# Minibinder variants against a Glycomyces YbaB/EbfC protein

The target was a YbaB/EbfC DNA-binding family protein from Glycomyces.

Target sequence: MQGDMHHRIAEVQRMAAELTAEAVSPDGAVRVVAGPAGEVKQIDLRLSAFELSGVELGEVTAAAVKTATSAADRELAARVRGLMSDVFEAEREANR

Starting binder: SIKKVTIVLYSLKEGKFQKVVKVEYTEDKITFKFPKPDEYGPVIVEVDGKEIELKSLEDLIELAKKNPAVHLSKTDNVVVGQIEEEEN

Predicted structure:
């Protein structure tokens, strides 16, 4: 089956909806699961999180959120680049 | 002795709060689940035994100004609010 742009776009949309990444704070107290574009799906606070001040816990949580969603964004971008590279290679072969 | 923590997420992209659909407590952790974007909207939080409805980011900011138990942190896409209270 030829890869076409319509099929590639649909795959990217599916990946964006399903792709997640995880980040854990340095002390292991906070774990975040997030998708691309800041979609937070889960936050786990372990007992050690309660040893932090409210300010510290907030900073650690926000950092974990940022790390998780950035990782998901990077993975999506890498998959999109791979799909686009395949399309361009197929077009070069067709235009020979 | 049990520490009560509520997490509030405000999406800067959507201009709405992410609704918490499940909070699970075990002996070693608390888990907050936010499963769907269509669950975005006003949220109700409890502070000092009172339920307060948050409809906007401004409501959350005012809550934090009035209540030292409320802490805010910001990322590029999300404002994280944490409400920490002691329970006997």
């Amino acid at each position: 089956m030829q890869g076409d742009m319509h099929h590639r776009i649909a795959e990217v949309q599916r990946m964006a909806a399903e792709l997640t990444a995880e980040a854990v704070s340095p002390d292991g107290a906070v774990r975040v699961v997030a998708g691309p574009a800041g979609e937070v799906k889960q936050i786990d606070l372990r007992l050690s999180a309660f040893e932090l001040s409210g300010v510290e816990l907030g900073e650690v949580t926000a950092a974990a959120v940022k790390t998780a969603t950035s990782a998901a964004d990077r993975e999506l971008a890498a998959r999109v680049r791979g799909l686009m590279s395949d399309v361009f290679e197929a077009e070069r072969e067709a235009n020979r | 002795s049990i520490k009560k923590v509520t997490i509030v997420l405000y999406s800067l992209k959507e201009g709405k709060f992410q609704k918490v659909v499940k909070v699970e407590y075990t002996e070693d952790k608390i888990t907050f689940k936010f499963p769907k974007p269509d669950e975005y909207g006003p949220v109700i939080v409890e502070v000092d035994g009172k339920e307060i409805e948050l409809k906007s980011l401004e409501d959350l900011i005012e809550l934090a100004k009035k209540n030292p138990a409320v802490h805010l942190s910001k990322t590029d896409n999300v404002v994280v609010g944490q409400i920490e209270e002691e329970e006997n």

All structures and binding effects here were model predictions, and experiments might show otherwise.

## Trial 1: F34V

Binder Phe34, in strand 4, lay against target Val40, Lys41 and Ile43 and shared a backbone hydrogen bond with Lys41. Entry F34V — predicted effect: strongly unfavorable for binding.

The variant could not be placed reliably on the target. Valine suits strands, but probably could not cover the patch as the phenyl ring had. The starting design remained the parent, the base for the next change.

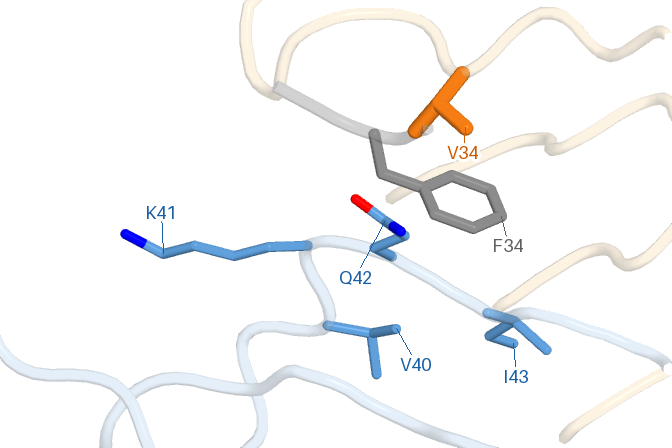
F34V overlaid on the parent's pose, with the old side chain gray, the new one orange and target Val40, Lys41, Gln42 and Ile43 blue. In every panel, a dashed line is a polar contact in that particular model; only those that persist from model to model count as bonds in the text.

## Trial 2: D28F

Binder Asp28, in the loop before strand 4, touched target Leu47 and paired with its backbone. With D28F, affinity for the target was predicted to decrease sharply.

No dependable complex emerged. Aspartate often supports tight turns, so an aromatic replacement may have disturbed the loop shape needed for that pairing. The parent was kept.

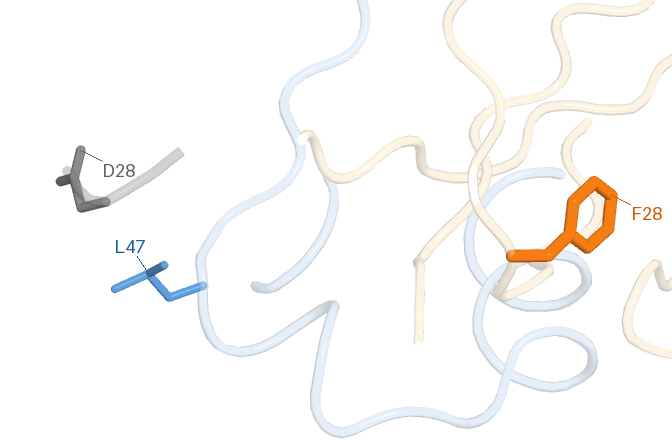
D28F superimposed on the parent's pose beside target Leu47.

## Trial 3: F34W

This change enlarged the binder ring that rested on target Val40, Lys41 and Ile43. Scored the F34W variant; predicted verdict: highly detrimental.

Its binding position was uncertain, and it was dropped. As valine had also fared poorly, the site seemed to require a particular size and shape as well as hydrophobicity.

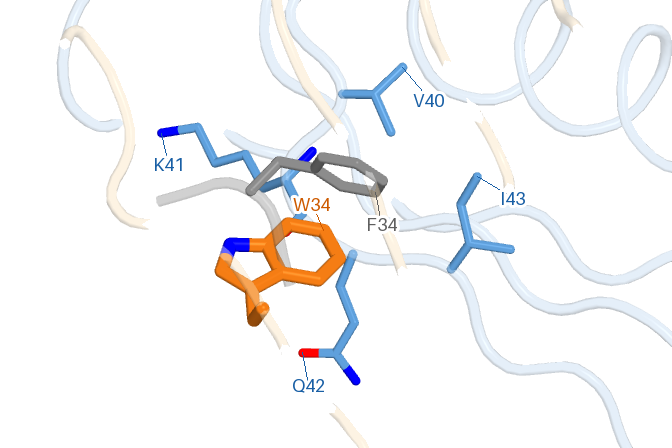
F34W laid onto the parent's pose, with target Val40 through Ile43.

## Trial 4: H71M

Binder His71, in strand 7, sat against target Gly54. Entry H71M — computed effect: neutral for binding.

Methionine touched target Val55 instead. Binder Lys29 gained packing with target Asp44, while binder Ser73 lost its packing with target Gly58. These small exchanges plausibly balanced out, and the parent stood.

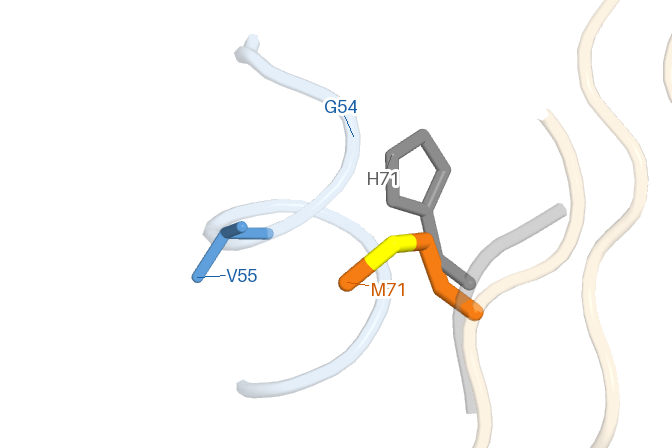
H71M near target Gly54 and Val55.

## Trial 5: I30F

Binder Ile30, in strand 4, paired with the backbone of target Leu45 and leaned on Phe50. In the event of I30F, affinity was expected to fall steeply.

The backbone bond survived, but the contact with target Phe50 disappeared. The rigid ring apparently could not settle where the branched isoleucine had fitted. Isoleucine was retained.

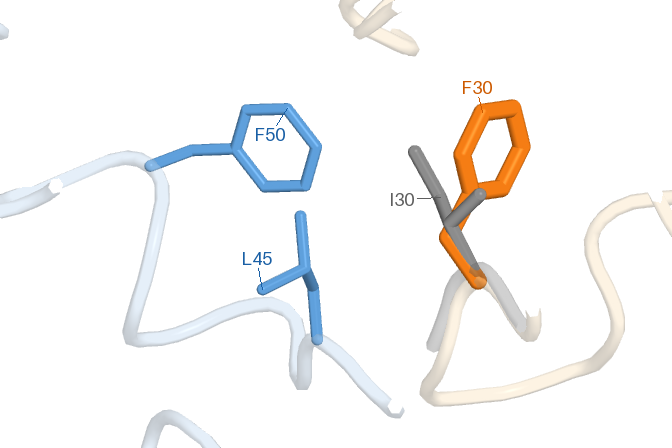
I30F with target Leu45 and Phe50.

## Trial 6: F34S

A small polar serine replaced binder Phe34 over target Val40, Lys41 and Ile43. Scored the F34S variant; modelled verdict: severely detrimental.

No trustworthy pose was found. Serine probably left the hydrophobic patch uncovered. All three replacements could in principle make the same backbone bond, which suggested that the fit of the phenyl ring mattered. The parent was unchanged.

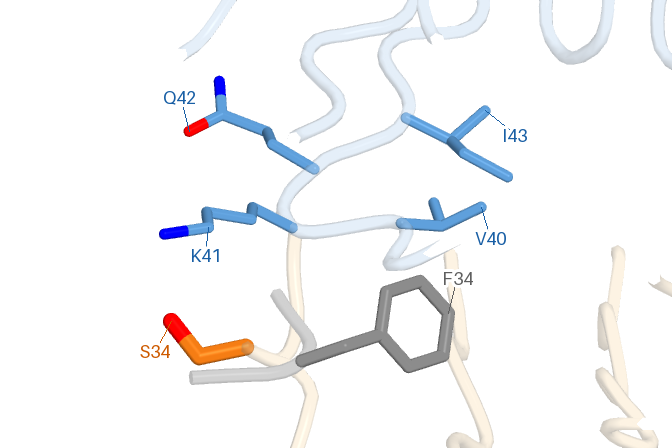
F34S overlaid on the parent's pose, facing target Val40 through Ile43.

## Trial 7: T31K

Binder Thr31, in strand 4, touched target Gln42 and hydrogen-bonded to Asp44. Entry T31K — predicted effect: very unfavorable for binding.

Although lysine offered a charge complementary to target Asp44, the complex was not modelled with confidence. A long, flexible side chain may have lost both threonine's short-range hydrogen bond and its preference for strands. The change was discarded.

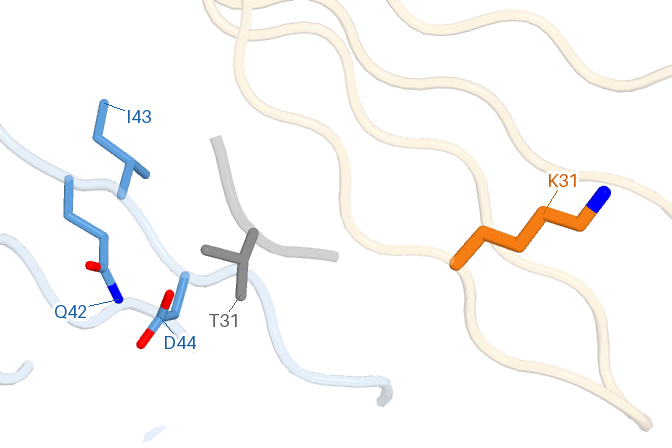
T31K placed on the parent's pose beside target Gln42, Ile43 and Asp44.

## Trial 8: T75F

Binder Thr75, in a loop, nestled against Ala62, Val65 and Lys66 on a target helix. With T75F, affinity was predicted to drop by a wide margin.

There was no reliable pose to inspect. The loop may have approached the helix too closely to accommodate a phenyl ring. Threonine stayed.

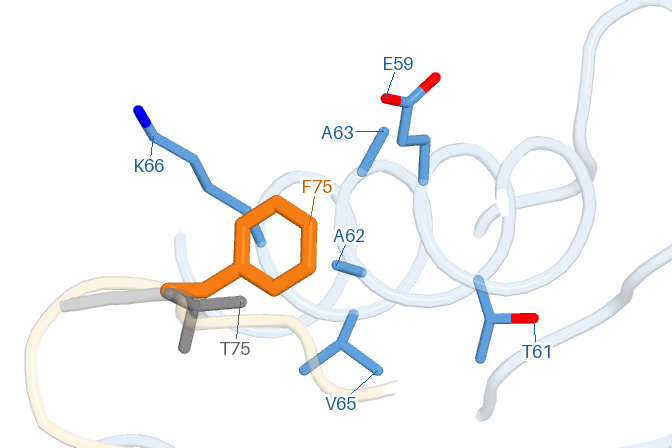
T75F superimposed on the parent's pose, with target residues including Ala62, Val65 and Lys66.

## Trial 9: T31N

Asparagine replaced binder Thr31, the partner of target Gln42 and Asp44. Scored the T31N variant; computed verdict: strongly detrimental.

Its placement was unresolved, so the parent was retained. Polarity alone seemed insufficient here. Both asparagine and lysine lack the hydroxyl and beta branching that probably let threonine reach target Asp44 while steadying the strand.

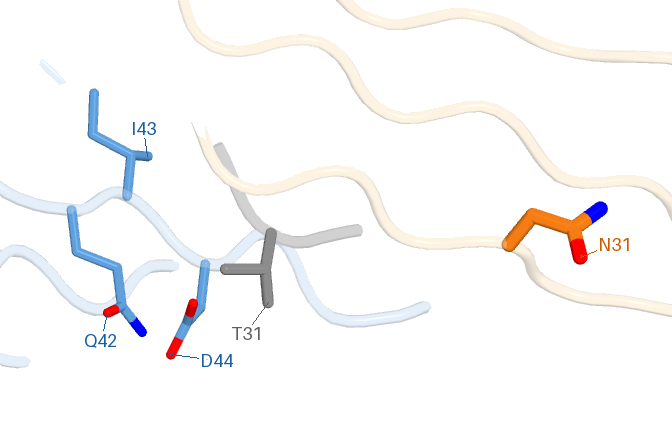
T31N laid onto the parent's pose near target Gln42, Ile43 and Asp44.

## Trial 10: L9Y

Binder Leu9, in strand 1, contacted target Val40 and Ile43. Entry L9Y — modelled effect: highly unfavorable for binding.

No convincing bound arrangement resulted. Leucine shared this nonpolar patch with binder Phe34, probably leaving little room for a larger ring and its polar hydroxyl. The change was not kept.

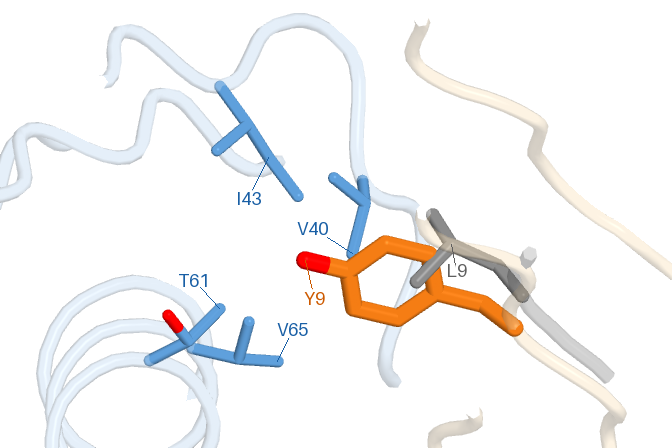
L9Y overlaid on the parent's pose, with target Val40, Ile43, Thr61 and Val65.

## Trial 11: F32W

Binder Phe32, in strand 4, paired with the backbone of target Ile43 and rested on Leu45. In the event of F32W, affinity was expected to decrease greatly.

The variant had no well-defined position on the target. The bulkier indole may have crowded the paired strands apart. Phenylalanine was retained.

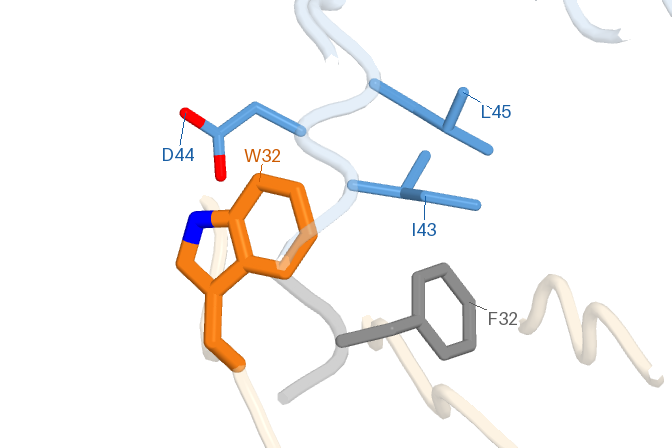
F32W placed on the parent's pose alongside target Ile43, Asp44 and Leu45.

## Trial 12: S11N

Binder Ser11, in strand 1, had no consistent contact with the target. Scored the S11N variant; predicted verdict: beneficial.

Asparagine hydrogen-bonded to the backbone of target Ala37 and Gly38. Its longer amide side chain probably anchored a loop that serine could not easily reach. Binder Lys13, Lys29 and Phe34 gained packing with target Ala37, Asp44 and Gln42, respectively, while binder Leu9 and Ser73 lost packing with target Ile43 and Gly58. This variant became the parent.

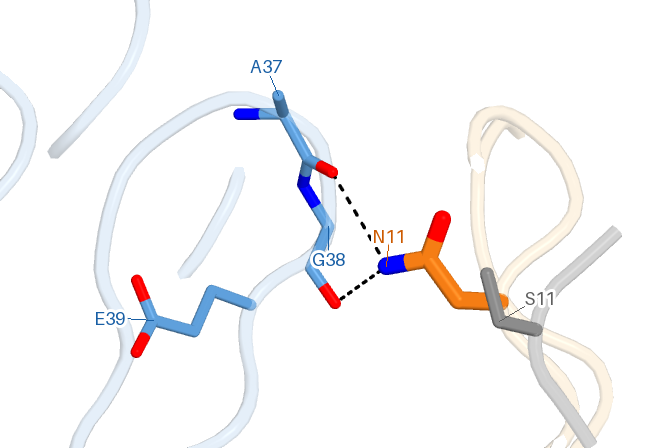
S11N beside target Ala37, Gly38 and Glu39.

## Trial 13: K13F

In the new parent, binder loop residue Lys13 touched target Ala37. Entry K13F — predicted effect: neutral for binding.

Phenylalanine touched the same alanine, whose small surface presumably offered a ring little extra to grip. The S11N parent was kept.

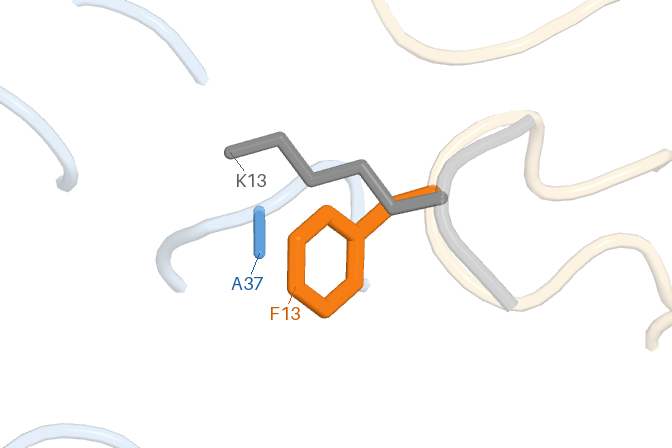
K13F next to target Ala37.

## Trial 14: Q82I

Binder Gln82, in strand 8, lay against target Leu57 in the parent. With Q82I, affinity for the target was predicted to increase.

Isoleucine contacted both Leu57 and Gly58 on the target helix. Binder Leu9 regained target Ile43, and binder His71 and Val80 picked up target Val55 and Thr61, respectively. A nonpolar, strand-favoring side chain likely seated the sheet more snugly on the helix. The parent became S11N/Q82I.

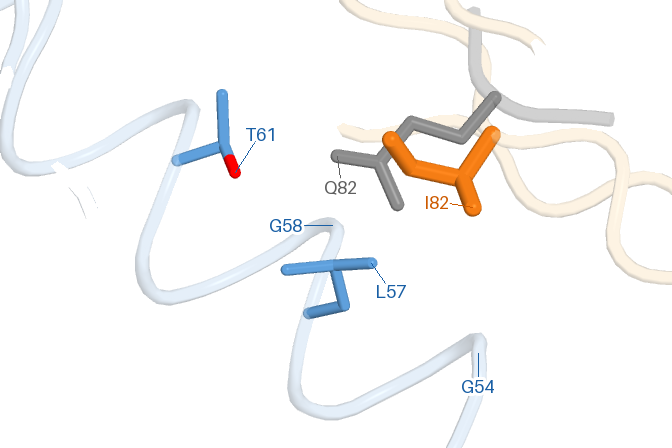
Q82I with target Gly54, Leu57, Gly58 and Thr61.

## Trial 15: K29R

Binder Lys29, in strand 4, formed a salt bridge with target Asp44 and touched both it and the positively charged Arg46. Scored the K29R variant; computed verdict: inconsequential.

Arginine stayed against target Arg46 but lost Asp44, and binder Lys13 lost target Ala37. The contacts did not explain why these losses cost so little. The parent stood.

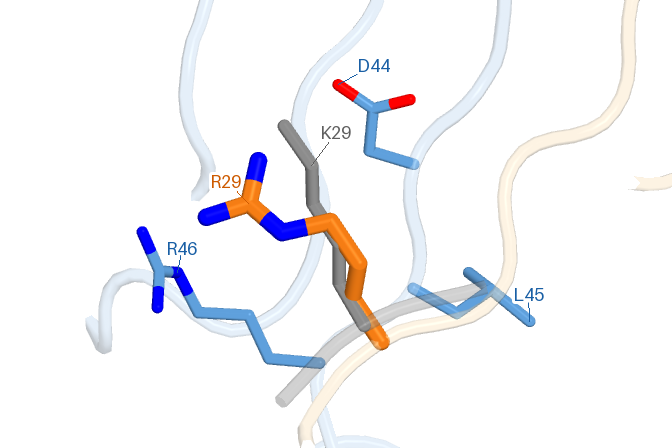
K29R near target Asp44, Leu45 and Arg46.

## Trial 16: D28E

This change lengthened binder loop residue Asp28, the backbone partner of target Leu47, while keeping its charge. Entry D28E — modelled effect: strongly unfavorable for binding.

Glutamate lost that bond and only grazed target Leu45. Binder Lys29 lost its salt bridge to target Asp44, and its charge moved away from Arg46. Binder Val23 replaced Val5 against target Phe50, and binder Ile82 gained target Gly54. Together with D28F, this suggested that the loop depended on aspartate's geometry. The change was dropped.

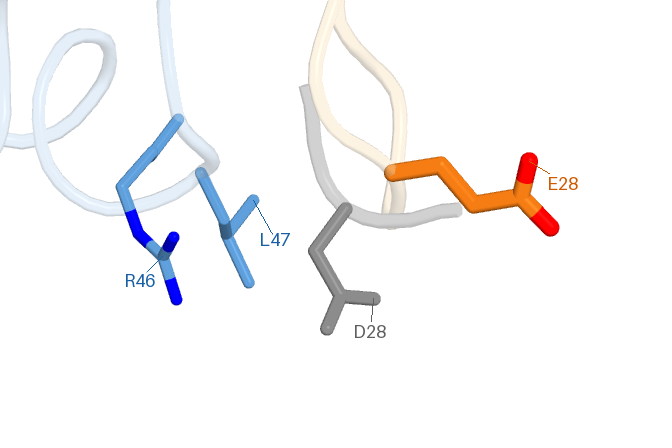
D28E beside target Arg46 and Leu47.

## Trial 17: N77D

Binder Asn77, in a loop, rested on target Gly38. In the event of N77D, affinity was expected to stay about the same.

Aspartate kept that contact while bringing a negative charge near target Asp73. Its similar shape probably preserved the fit, and water may have softened the repulsion. The parent was retained.

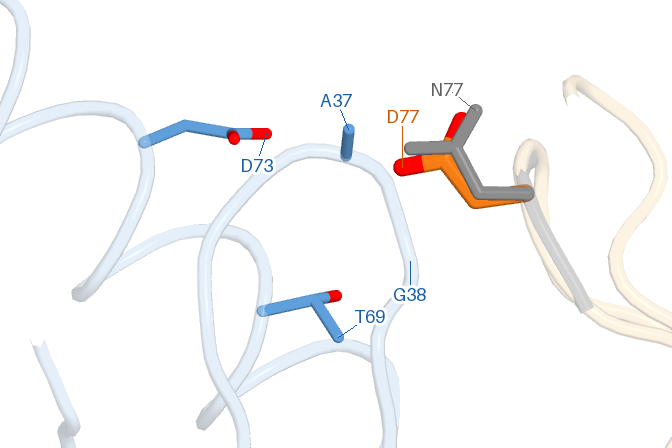
N77D with target Ala37, Gly38, Thr69 and Asp73.

## Overall design and target preferences

The best design was S11N/Q82I, which had a confidently modelled interface and was predicted to bind far better than the start.

Final binder: SIKKVTIVLYNLKEGKFQKVVKVEYTEDKITFKFPKPDEYGPVIVEVDGKEIELKSLEDLIELAKKNPAVHLSKTDNVVVGIIEEEEN

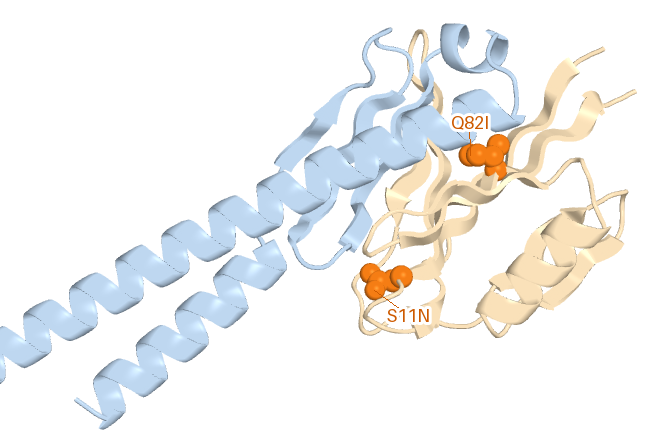
The whole final complex, with the target pale blue, the binder pale orange and the S11N/Q82I side chains as orange spheres.

The predictions favored a binder that paired with the target's strand, with backbone bonds from binder positions 28, 30, 32 and 34 to target Leu47, Leu45, Ile43 and Lys41. Along this stretch they preferred short, acidic Asp28 in the loop and hydroxyl-bearing Thr31 opposite target Asp44. Binder Ile30, Phe32 and Phe34, joined by Leu9, supplied closely fitted nonpolar side chains for target Phe50, Leu45, Ile43 and Val40.

Beyond that strand, predicted binding benefited from an amide at binder position 11 to reach the target's Ala37–Gly38 backbone, and from a branched hydrophobic residue at 82 against the helix. Binder positions 13, 29, 71 and 77 each tolerated the one alternative tried. The predictions argued against larger aromatic side chains at binder positions 9, 28, 30, 32, 34 and 75, against shrinking Phe34, and against even conservative polar changes at Asp28 and Thr31.